Designing a minibinder for an archaeal metallopeptidase

A phenylalanine presents its aromatic ring from a helix of the target, a metallopeptidase from a Candidatus Bathyarchaeota archaeon, in a site that also holds leucines, charged residues and loops. The binder is a helical protein of 73 residues. All structures and binding outcomes here are computed predictions, not measurements.

Target sequence: MQNNFKSLVVQLILDGKTEEALERLAENYRVATPKLKIGLPKGRKRNVSGCYTPKKETISLLNSDVIKNPFVVLHEFYHHLRTHAVDKQHRGTEKNANKFALEFLREYEDTKRKVN

Starting binder: QNKLKQIKDQLKIAYQIFFFYYYYLKYLEKSNGKGNKKEIKKIKKKLKSLKKEMERLEKEEKELEEEEKKQQQ

Modelled complex:
């Protein structure tokens, strides 16, 4: 479906349907759906709202408010995507994770504010 | 009536956009902001613009609610 996929994903996360959003992301990018957990792993509480644990294929989010935050969710999904994608050219930069999330946010904003 | 609903929907969307750009700003500020100064300024300007829009819509919402109340008296 055209240009609305990213906007749909953002809307799902905002509505608290974050597991469904992750399933749709995983399907679109042809990776396994990452697990979702509330609460950060020990030793990961340094100024972060979320993290990704590759060995467990798990996105961990600080609390229930963050689970509805599309920027944080998408930022961590990017780390999952880079870990499990056949194409490894996008390894490991926080700037790329931010860029990935922003493309979704901008499409959502354009979709919702473009329509009167 | 439909106008008031439209205002409330616009406010909801503006609050949501503010919410996720606020978290992006926090990420930028924590990642040693010298490489991010221009982006931080850009996002702060966007948040300020959104706040002004929300204030305008909130005023219009209040005026419409007061007008509806007076019509019932």
């Amino acid at each position: 479906m055209q240009n609305n996929f990213k906007s749909l994903v953002v809307q799902l996360i905002l509505d608290g349907k974050t597991e469904e959003a992750l399933e749709r992301l995983a399907e679109n990018y042809r990776v396994a759906t990452p697990k979702l957990k509330i609460g950060l792993p020990k030793g990961r509480k340094r100024n972060v709202s979320g993290c990704y644990t590759p060995k467990k294929e798990t996105i961990s989010l600080l609390n229930s408010d963050v689970i509805k935050n599309p920027f944080v969710v998408l930022h961590e999904f990017y780390h999952h995507l880079r870990t499990h994608a056949v194409d490894k050219q996008h390894r490991g930069t926080e700037k790329n994770a931010n860029k990935f999330a922003l493309e979704f946010l901008r499409e959502y904003e354009d979709t919702k504010r473009k329509v009167n | 009536q439909n106008k008031l609903k439209q205002i409330k929907d616009q406010l909801k969307i503006a609050y949501q956009i503010f919410f996720f750009y606020y978290y992006y700003l926090k990420y930028l500020e924590k990642s040693n902001g010298k490489g991010n100064k221009k982006e931080i300024k850009k996002i702060k300007k966007k948040l300020k613009s959104l706040k002004k829009e929300m204030e305008r819509l909130e005023k219009e919402e209040k005026e419409l609610e007061e007008e509806e109340k007076k019509q019932q008296q």

Each design makes substitutions in the running best, initially the starting binder, and is compared with it.

Problem: The binder's Ile13 packs against target Lys112 and Arg113, and its Leu50 grazes Arg113. What does I13W+L50Q do?

Solution: It is predicted to weaken binding greatly and is dropped. No reliable bound structure emerges, so the new contacts are unknown. Tryptophan may be too bulky here, or glutamine may disturb the binder's own packing.

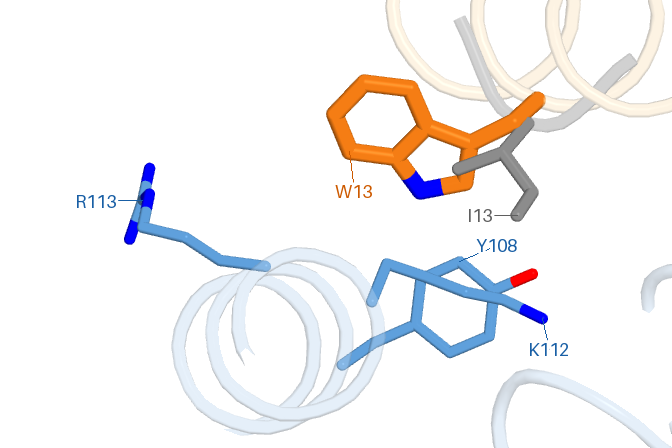
I13W near target Tyr108, Lys112 and Arg113, with the old side chain gray, the new one orange and target residues blue. These views use one predicted model apiece and draw its polar contacts as dashes; the description keeps to bonds found in a majority of the models.

Problem: Target Glu109 has a hydrogen bond with binder Tyr21 and a salt bridge with binder Lys46. How does Y21A+K46D fare?

Solution: It is far inferior by the score, with no dependable pose. Alanine cannot make the hydrogen bond, and aspartate swaps an attractive charge for a repulsive one, so Glu109 probably loses both partners.

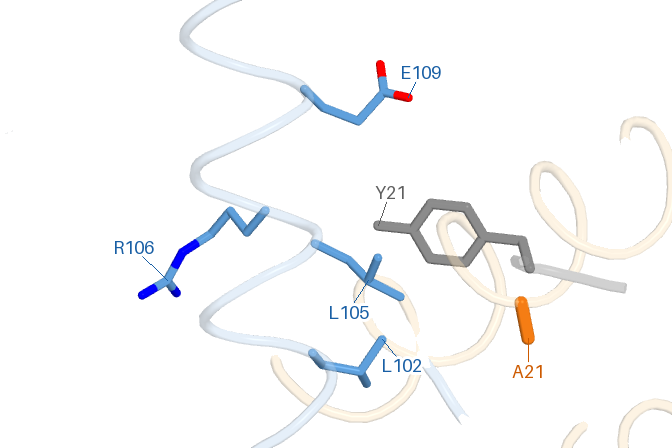
Y21A near target Leu102, Leu105, Arg106 and Glu109.

Problem: Binder Tyr24 rests on target Phe71, Asn98 and Leu102, while binder Lys42 lies near the like charge of target Arg106. What follows from Y24W+K42R?

Solution: The modelled interface deteriorates sharply, and the binder's placement becomes uncertain. Arginine leaves the charge mismatch unresolved, and tryptophan's double ring may not fit against Phe71.

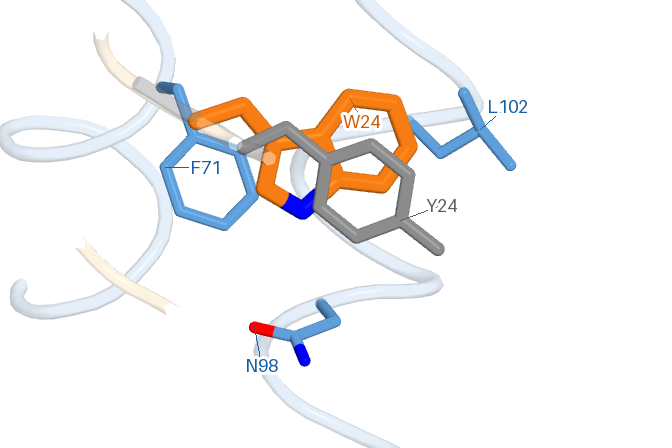
Y24W near target Phe71, Asn98 and Leu102.

Problem: Y21W+Y24L replaces the binder tyrosine bonded to target Glu109 and the one lying on target Phe71, Asn98 and Leu102. What is the result?

Solution: The pair is expected to reduce affinity severely, and the starting binder remains the running best. Without a trustworthy pose, either the lost hydroxyl at 21 or the altered shape at 24 could be responsible.

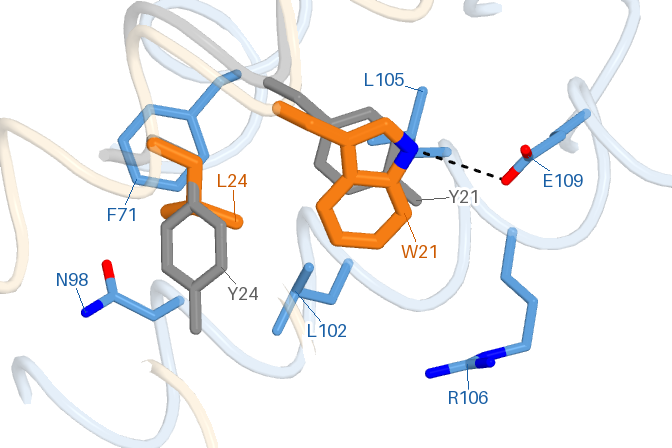
Y21W+Y24L near target Phe71, Leu102, Leu105 and Glu109.

Problem: Neither Asp9 nor Lys34 of the binder touches the target consistently. Does D9N+K34F matter?

Solution: The design is superior by the score and becomes the running best. Neither new residue makes a steady contact, so the interface does not explain the gain.

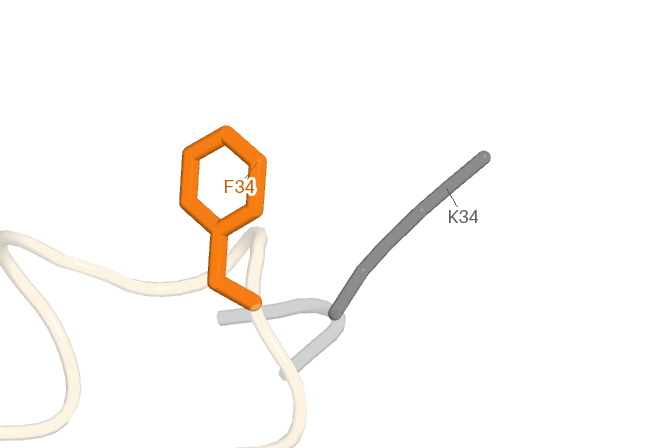
K34F, with the old binder laid onto the new pose and no target residue close enough to draw.

Problem: Binder Tyr23 now lies against target Ser49, Val66, Asn69 and Val72, and binder Lys30 brushes target Val48. What comes of Y23M+K30A?

Solution: A large loss of affinity is predicted, and the pair is discarded. Met23 keeps only Asn69, and Ala30 has no steady partner. Binder Phe20 trades target Phe71 and Ala101 for Val10, Leu14 and Tyr108, suggesting that the helix settles less favorably.

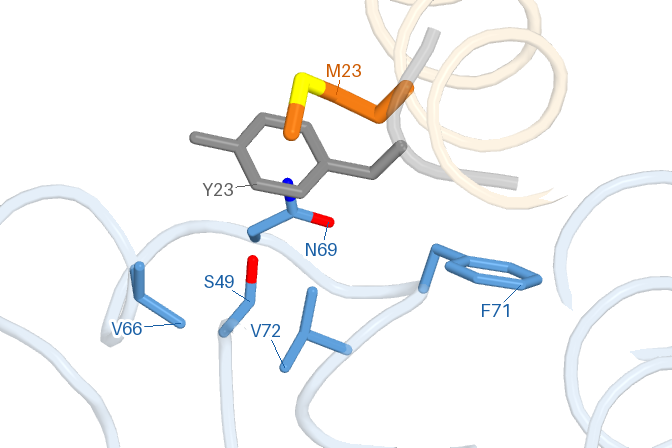
Y23M near target Ser49, Val66, Asn69 and Val72.

Problem: Binder Phe20 packs against target Pro70, Phe71, Ala101, Leu102 and Leu105, and binder Tyr24 against Phe71, Asn98 and Leu102. How does the interface respond to F20L+Y24V?

Solution: The modelled interface improves, and both substitutions are kept. The pose shifts, with Leu20 on target Leu14, Pro70 and Tyr108, and Val24 on Phe71 and Leu102. Binder Ile17 reaches Tyr108, Glu39 reaches Leu102, and Tyr27 gains a hydrogen bond to target His75. Two compact side chains may let the helix seat better on this hydrophobic patch than two rings do.

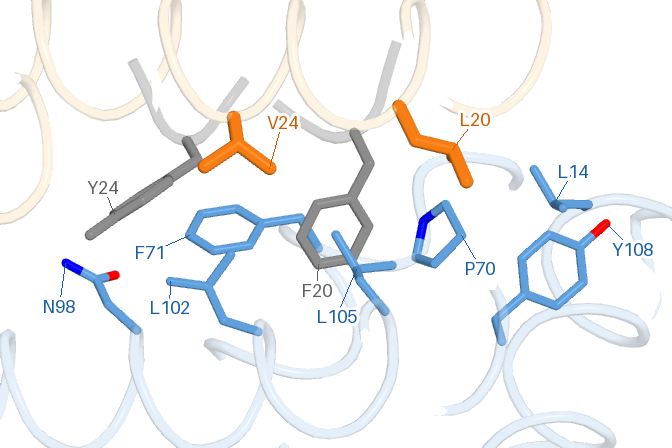
F20L+Y24V near target Leu14, Pro70, Phe71, Leu102 and Tyr108.

Problem: Binder Tyr27 covers target Phe71, Val72 and His75, bonding to the last, and binder Gly35 just reaches target Lys95. Where does Y27L+G35W lead?

Solution: It is predicted to weaken binding and is set aside. Leu27 only skims Ser49, Phe71 and Val72, and binder Val24 loses Leu102. Trp35 packs on target Glu94 and Lys95, and binder Asn36 bonds to Asn98, but these gains apparently cannot offset the looser center.

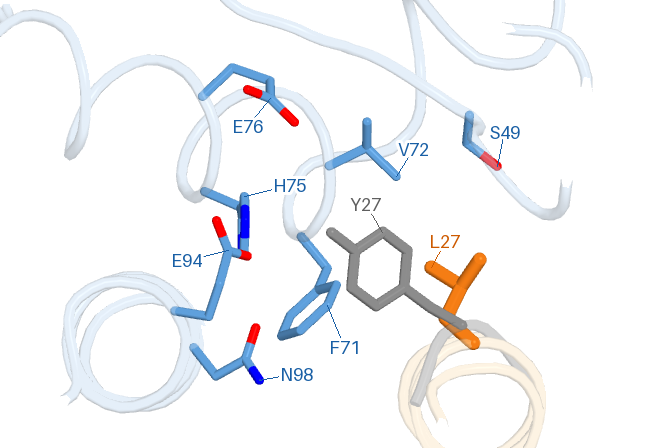
Y27L near target Ser49, Phe71, Val72 and His75.

Problem: In the shifted pose, binder Tyr23 only grazes target Asn69, while Tyr27 holds Phe71, Val72 and His75. What happens with Y23M+Y27A?

Solution: This pair is expected to enhance affinity and is carried forward. Met23 packs on Asn69, and Ala27 on Phe71. Binder Leu28 also reaches Phe71, and Lys30 settles on target Val48 and Leu62, although Tyr21 loses its bond to Glu109. Removing bulk probably lets this end of the helix approach the target. Y23M also appeared in a losing design, so its value may depend on its surroundings.

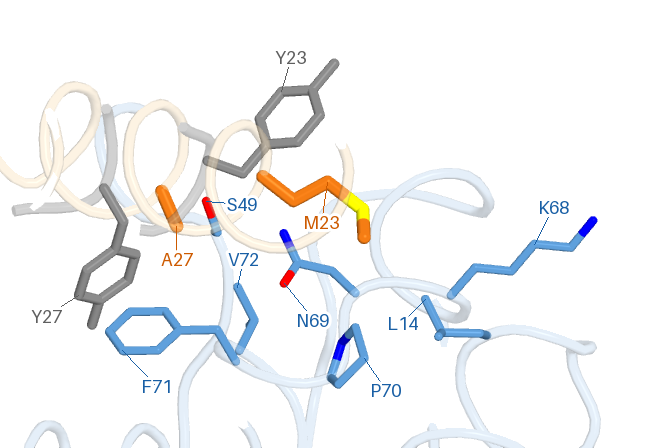
Y23M+Y27A near target Ser49, Asn69, Phe71 and Val72.

Problem: Binder Ala27 sits on target Phe71, and binder Gly35 has no lasting contact. What is the effect of A27Q+G35W?

Solution: The design is inferior by the score and is not kept. Gln27 bonds to target Ser49 and packs on Phe71 and Val72, while Trp35 finds no steady partner. Binder Lys30 loses Val48 and Leu62, perhaps because the longer side chain at 27 props the helix away.

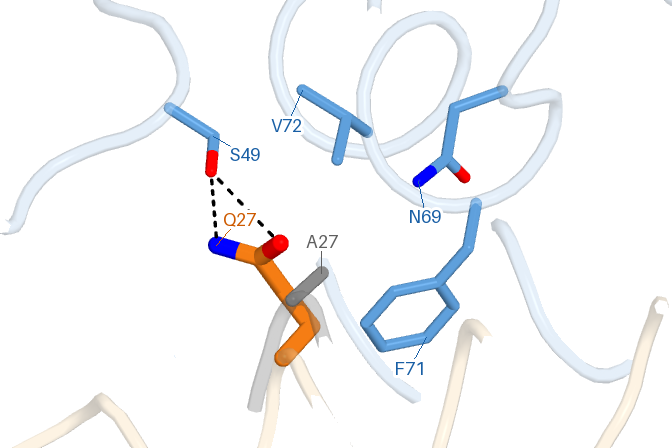
A27Q near target Ser49, Asn69, Phe71 and Val72.

Problem: Binder Ile13 packs on target Lys112 and Asn116, and binder Lys30 on Asn47, Val48 and Leu62. What does I13T+K30A change?

Solution: Predicted affinity is about level, and the running best stands. Thr13, branched like isoleucine, keeps Lys112 and forms a hydrogen bond to Asn116, while Ala30 merely brushes Asn47. Either the lysine's contacts are worth little or the new bond compensates for them.

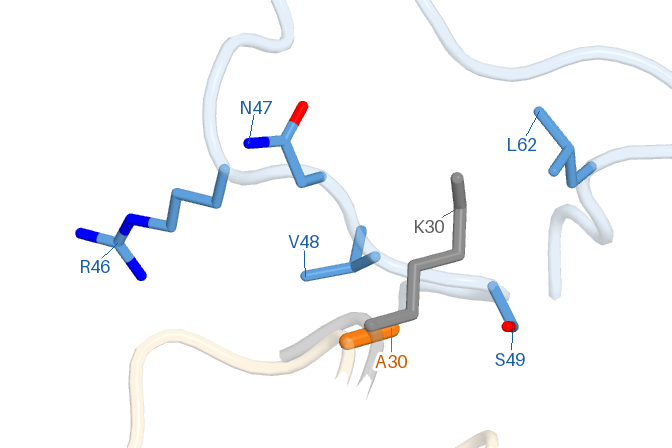
K30A near target Asn47, Val48 and Leu62.

Problem: Arg56 and Glu63, on the binder's second helix, have no regular target partners. Does R56Q+E63Q make a difference?

Solution: The modelled interface is essentially unchanged, and the pair is not adopted. Both glutamines also lack steady contacts, and they probably preserve the helix, as the charged residues do.

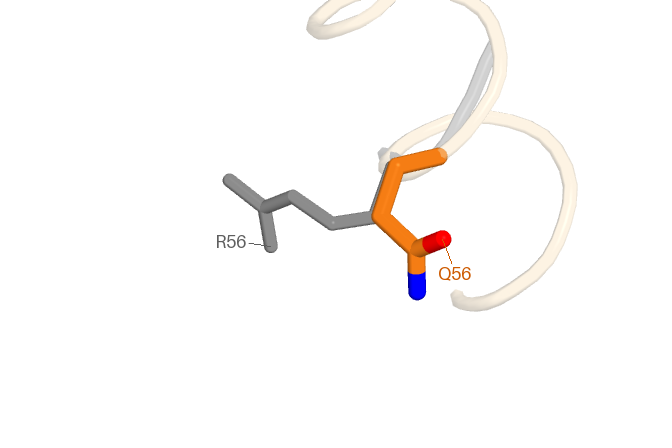
R56Q, with no target residue close enough to draw.

Problem: Binder Asn9 now has a hydrogen bond to target Asn116, and binder Val24 packs on Phe71 and Leu102. How does restoring the original residues with N9D+V24Y turn out?

Solution: It is predicted to weaken binding markedly and is rejected. Asp9 loses the bond. Tyr24 adds Asn98 to its contacts, but binder Leu28 leaves Phe71, and Lys30 leaves Asn47 and Val48. The ring may act as a wedge, though its effect is not isolated.

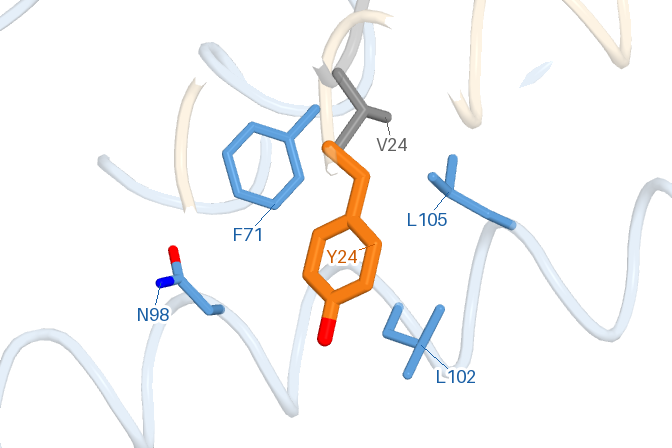
V24Y near target Phe71, Asn98 and Leu102.

Problem: Binder Met23 lies on target Asn69, and binder Ala27 on target Phe71. What does M23I+A27G bring?

Solution: The result is far inferior by the score and goes no further. Ile23 packs on Asn69 and gains a backbone hydrogen bond with it, but Gly27 loses Phe71, and binder Val24 loses Leu102. Glycine removes the packing methyl group and tends to loosen helices, which could explain the decline.

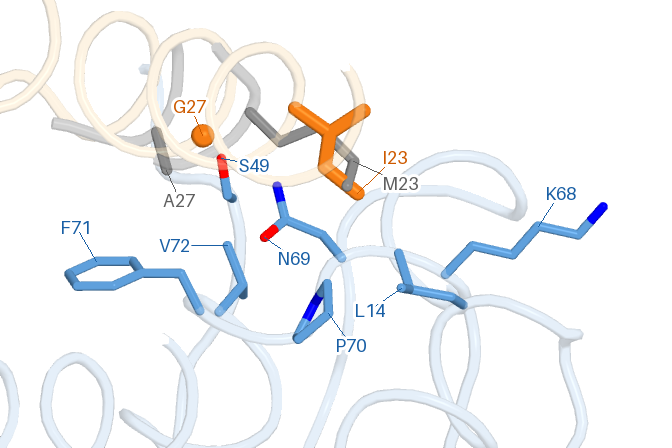
M23I+A27G near target Ser49, Asn69, Phe71 and Val72.

Problem: I13L+A27L replaces the binder residue on target Lys112 and Asn116 and the one on target Phe71. How do two leucines compare?

Solution: The modelled interface deteriorates, so neither is retained. Leu13 exchanges Asn116 for Arg113, and Leu27 exchanges Phe71 for Val72. Binder Leu20 loses Leu105, and Lys30 loses Asn47 and Val48. As with glutamine, extra bulk at 27 may displace the helix.

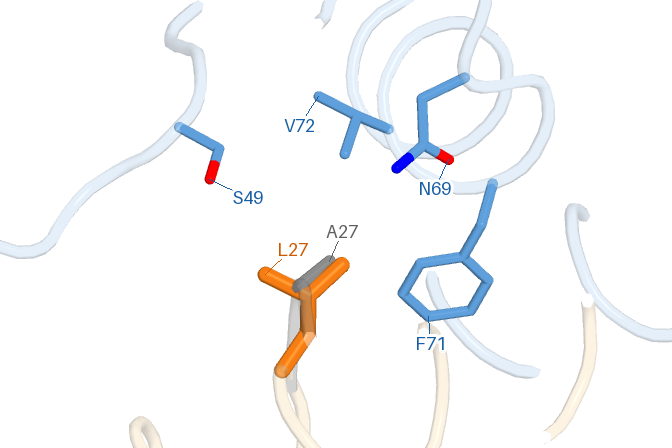
A27L near target Ser49, Asn69, Phe71 and Val72.

Problem: Binder Tyr21 lightly touches target Leu102, Leu105, Arg106 and Glu109, and binder Met23 packs on Asn69. What is the outcome of Y21F+M23E?

Solution: It is expected to reduce affinity, leaving the running best in place. Phe21 still makes only light contact, Glu23 just brushes Asn69, and binder Lys30 loses Leu62. Charged glutamate may pack less readily than methionine, though the missing hydroxyl at 21 could also matter.

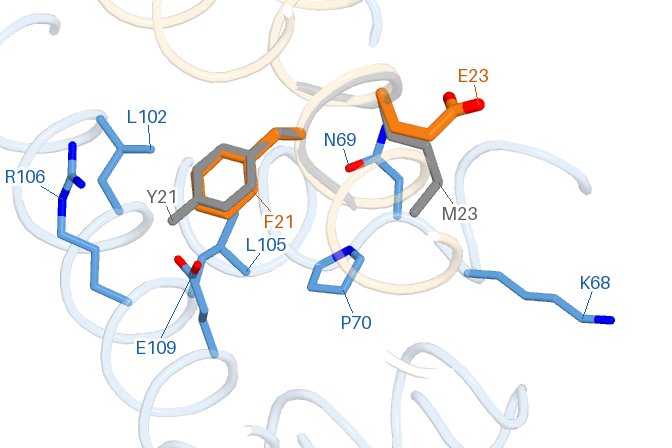
Y21F+M23E near target Asn69, Leu102, Leu105 and Glu109.

Problem: Binder Val24 meets target Phe71 and Leu102, and binder Lys30 meets Asn47, Val48 and Leu62. How does V24L+K30Q perform?

Solution: Predicted binding weakens steeply, and the design is dropped. Leu24 keeps Phe71 but trades Leu102 for Leu105, and Gln30 bonds to target Ser49 instead. Binder Ile13, Ile17 and Glu39 lose Lys112, Tyr108 and Leu102, respectively. Leucine's longer reach may disturb the fit along the helix.

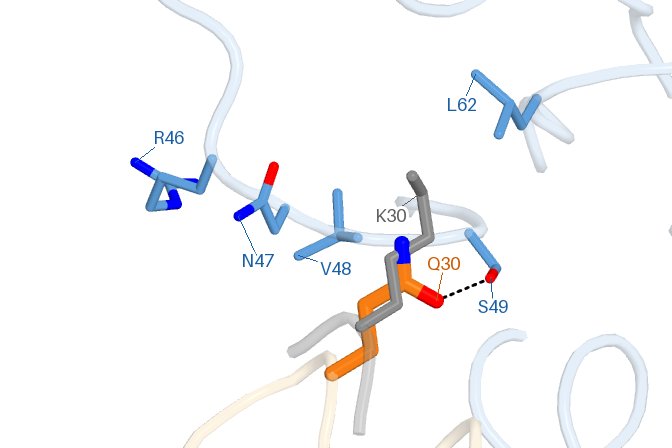
K30Q near target Asn47, Val48, Ser49 and Leu62.

Problem: With binder Val24 still on target Phe71 and Leu102, and Lys30 on Asn47, Val48 and Leu62, what does V24E+K30A do?

Solution: The modelled interface deteriorates greatly, and the pair is discarded. The binder adopts a different pose in which neither new residue has a steady contact. Since K30A was tolerated alongside I13T, the likelier cause is a charge placed against the hydrophobic patch.

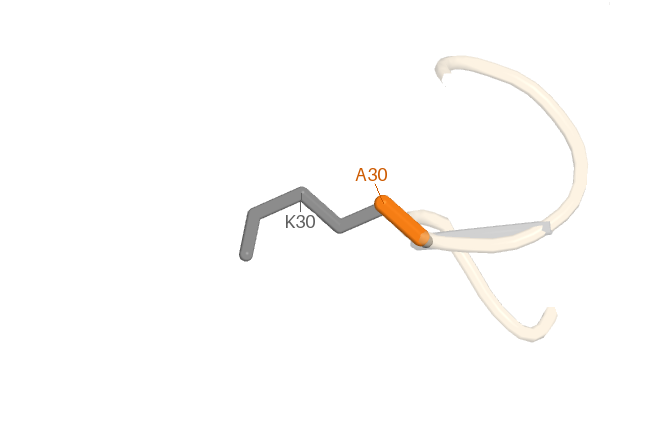
K30A, with the old binder laid onto the new pose and no target residue close enough to draw.

The best design overall is the ninth, carrying D9N+F20L+Y23M+Y24V+Y27A+K34F. It is far superior to the starting binder by the score, and its interface is predicted with confidence.

Final binder: QNKLKQIKNQLKIAYQIFFLYYMVLKALEKSNGFGNKKEIKKIKKKLKSLKKEMERLEKEEKELEEEEKKQQQ

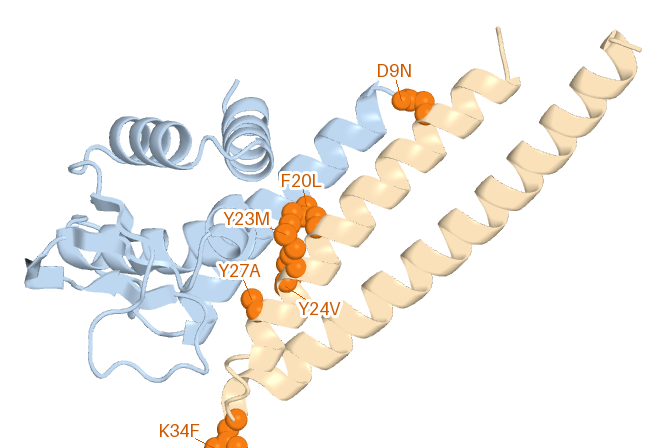
The whole final complex, with the target pale blue, the binder pale orange and side chains that differ from the start as orange spheres.

The predictions favor a first helix that lies close to the target, with compact hydrophobic side chains at its center. Binder Leu20 covers target Pro70, Leu105 and Tyr108, Val24 meets Phe71 and Leu102, and Ala27 and Leu28 also rest on Phe71. Flexible Met23 packs on target Asn69, and Ile17 on Tyr108 and Glu109.

Toward the edges, binder position 13 suits isoleucine, or perhaps threonine, against target Lys112 and Asn116, with Asn9 bonding to Asn116. Binder Lys30 reaches target Asn47, Val48 and Leu62 but may be dispensable. The second helix supplies complementary charges, Lys46 for target Glu109 and Glu53 for target Arg113.

Because substitutions came in pairs, individual preferences remain inferences. In the binder, the predictions disfavor larger or charged replacements for Val24, glycine, leucine or glutamine at 27, tryptophan or leucine at 13, replacing Tyr21, and acidic residues at 23 or 46. An added hydrogen bond is not expected to compensate for a poorer fit around target Phe71.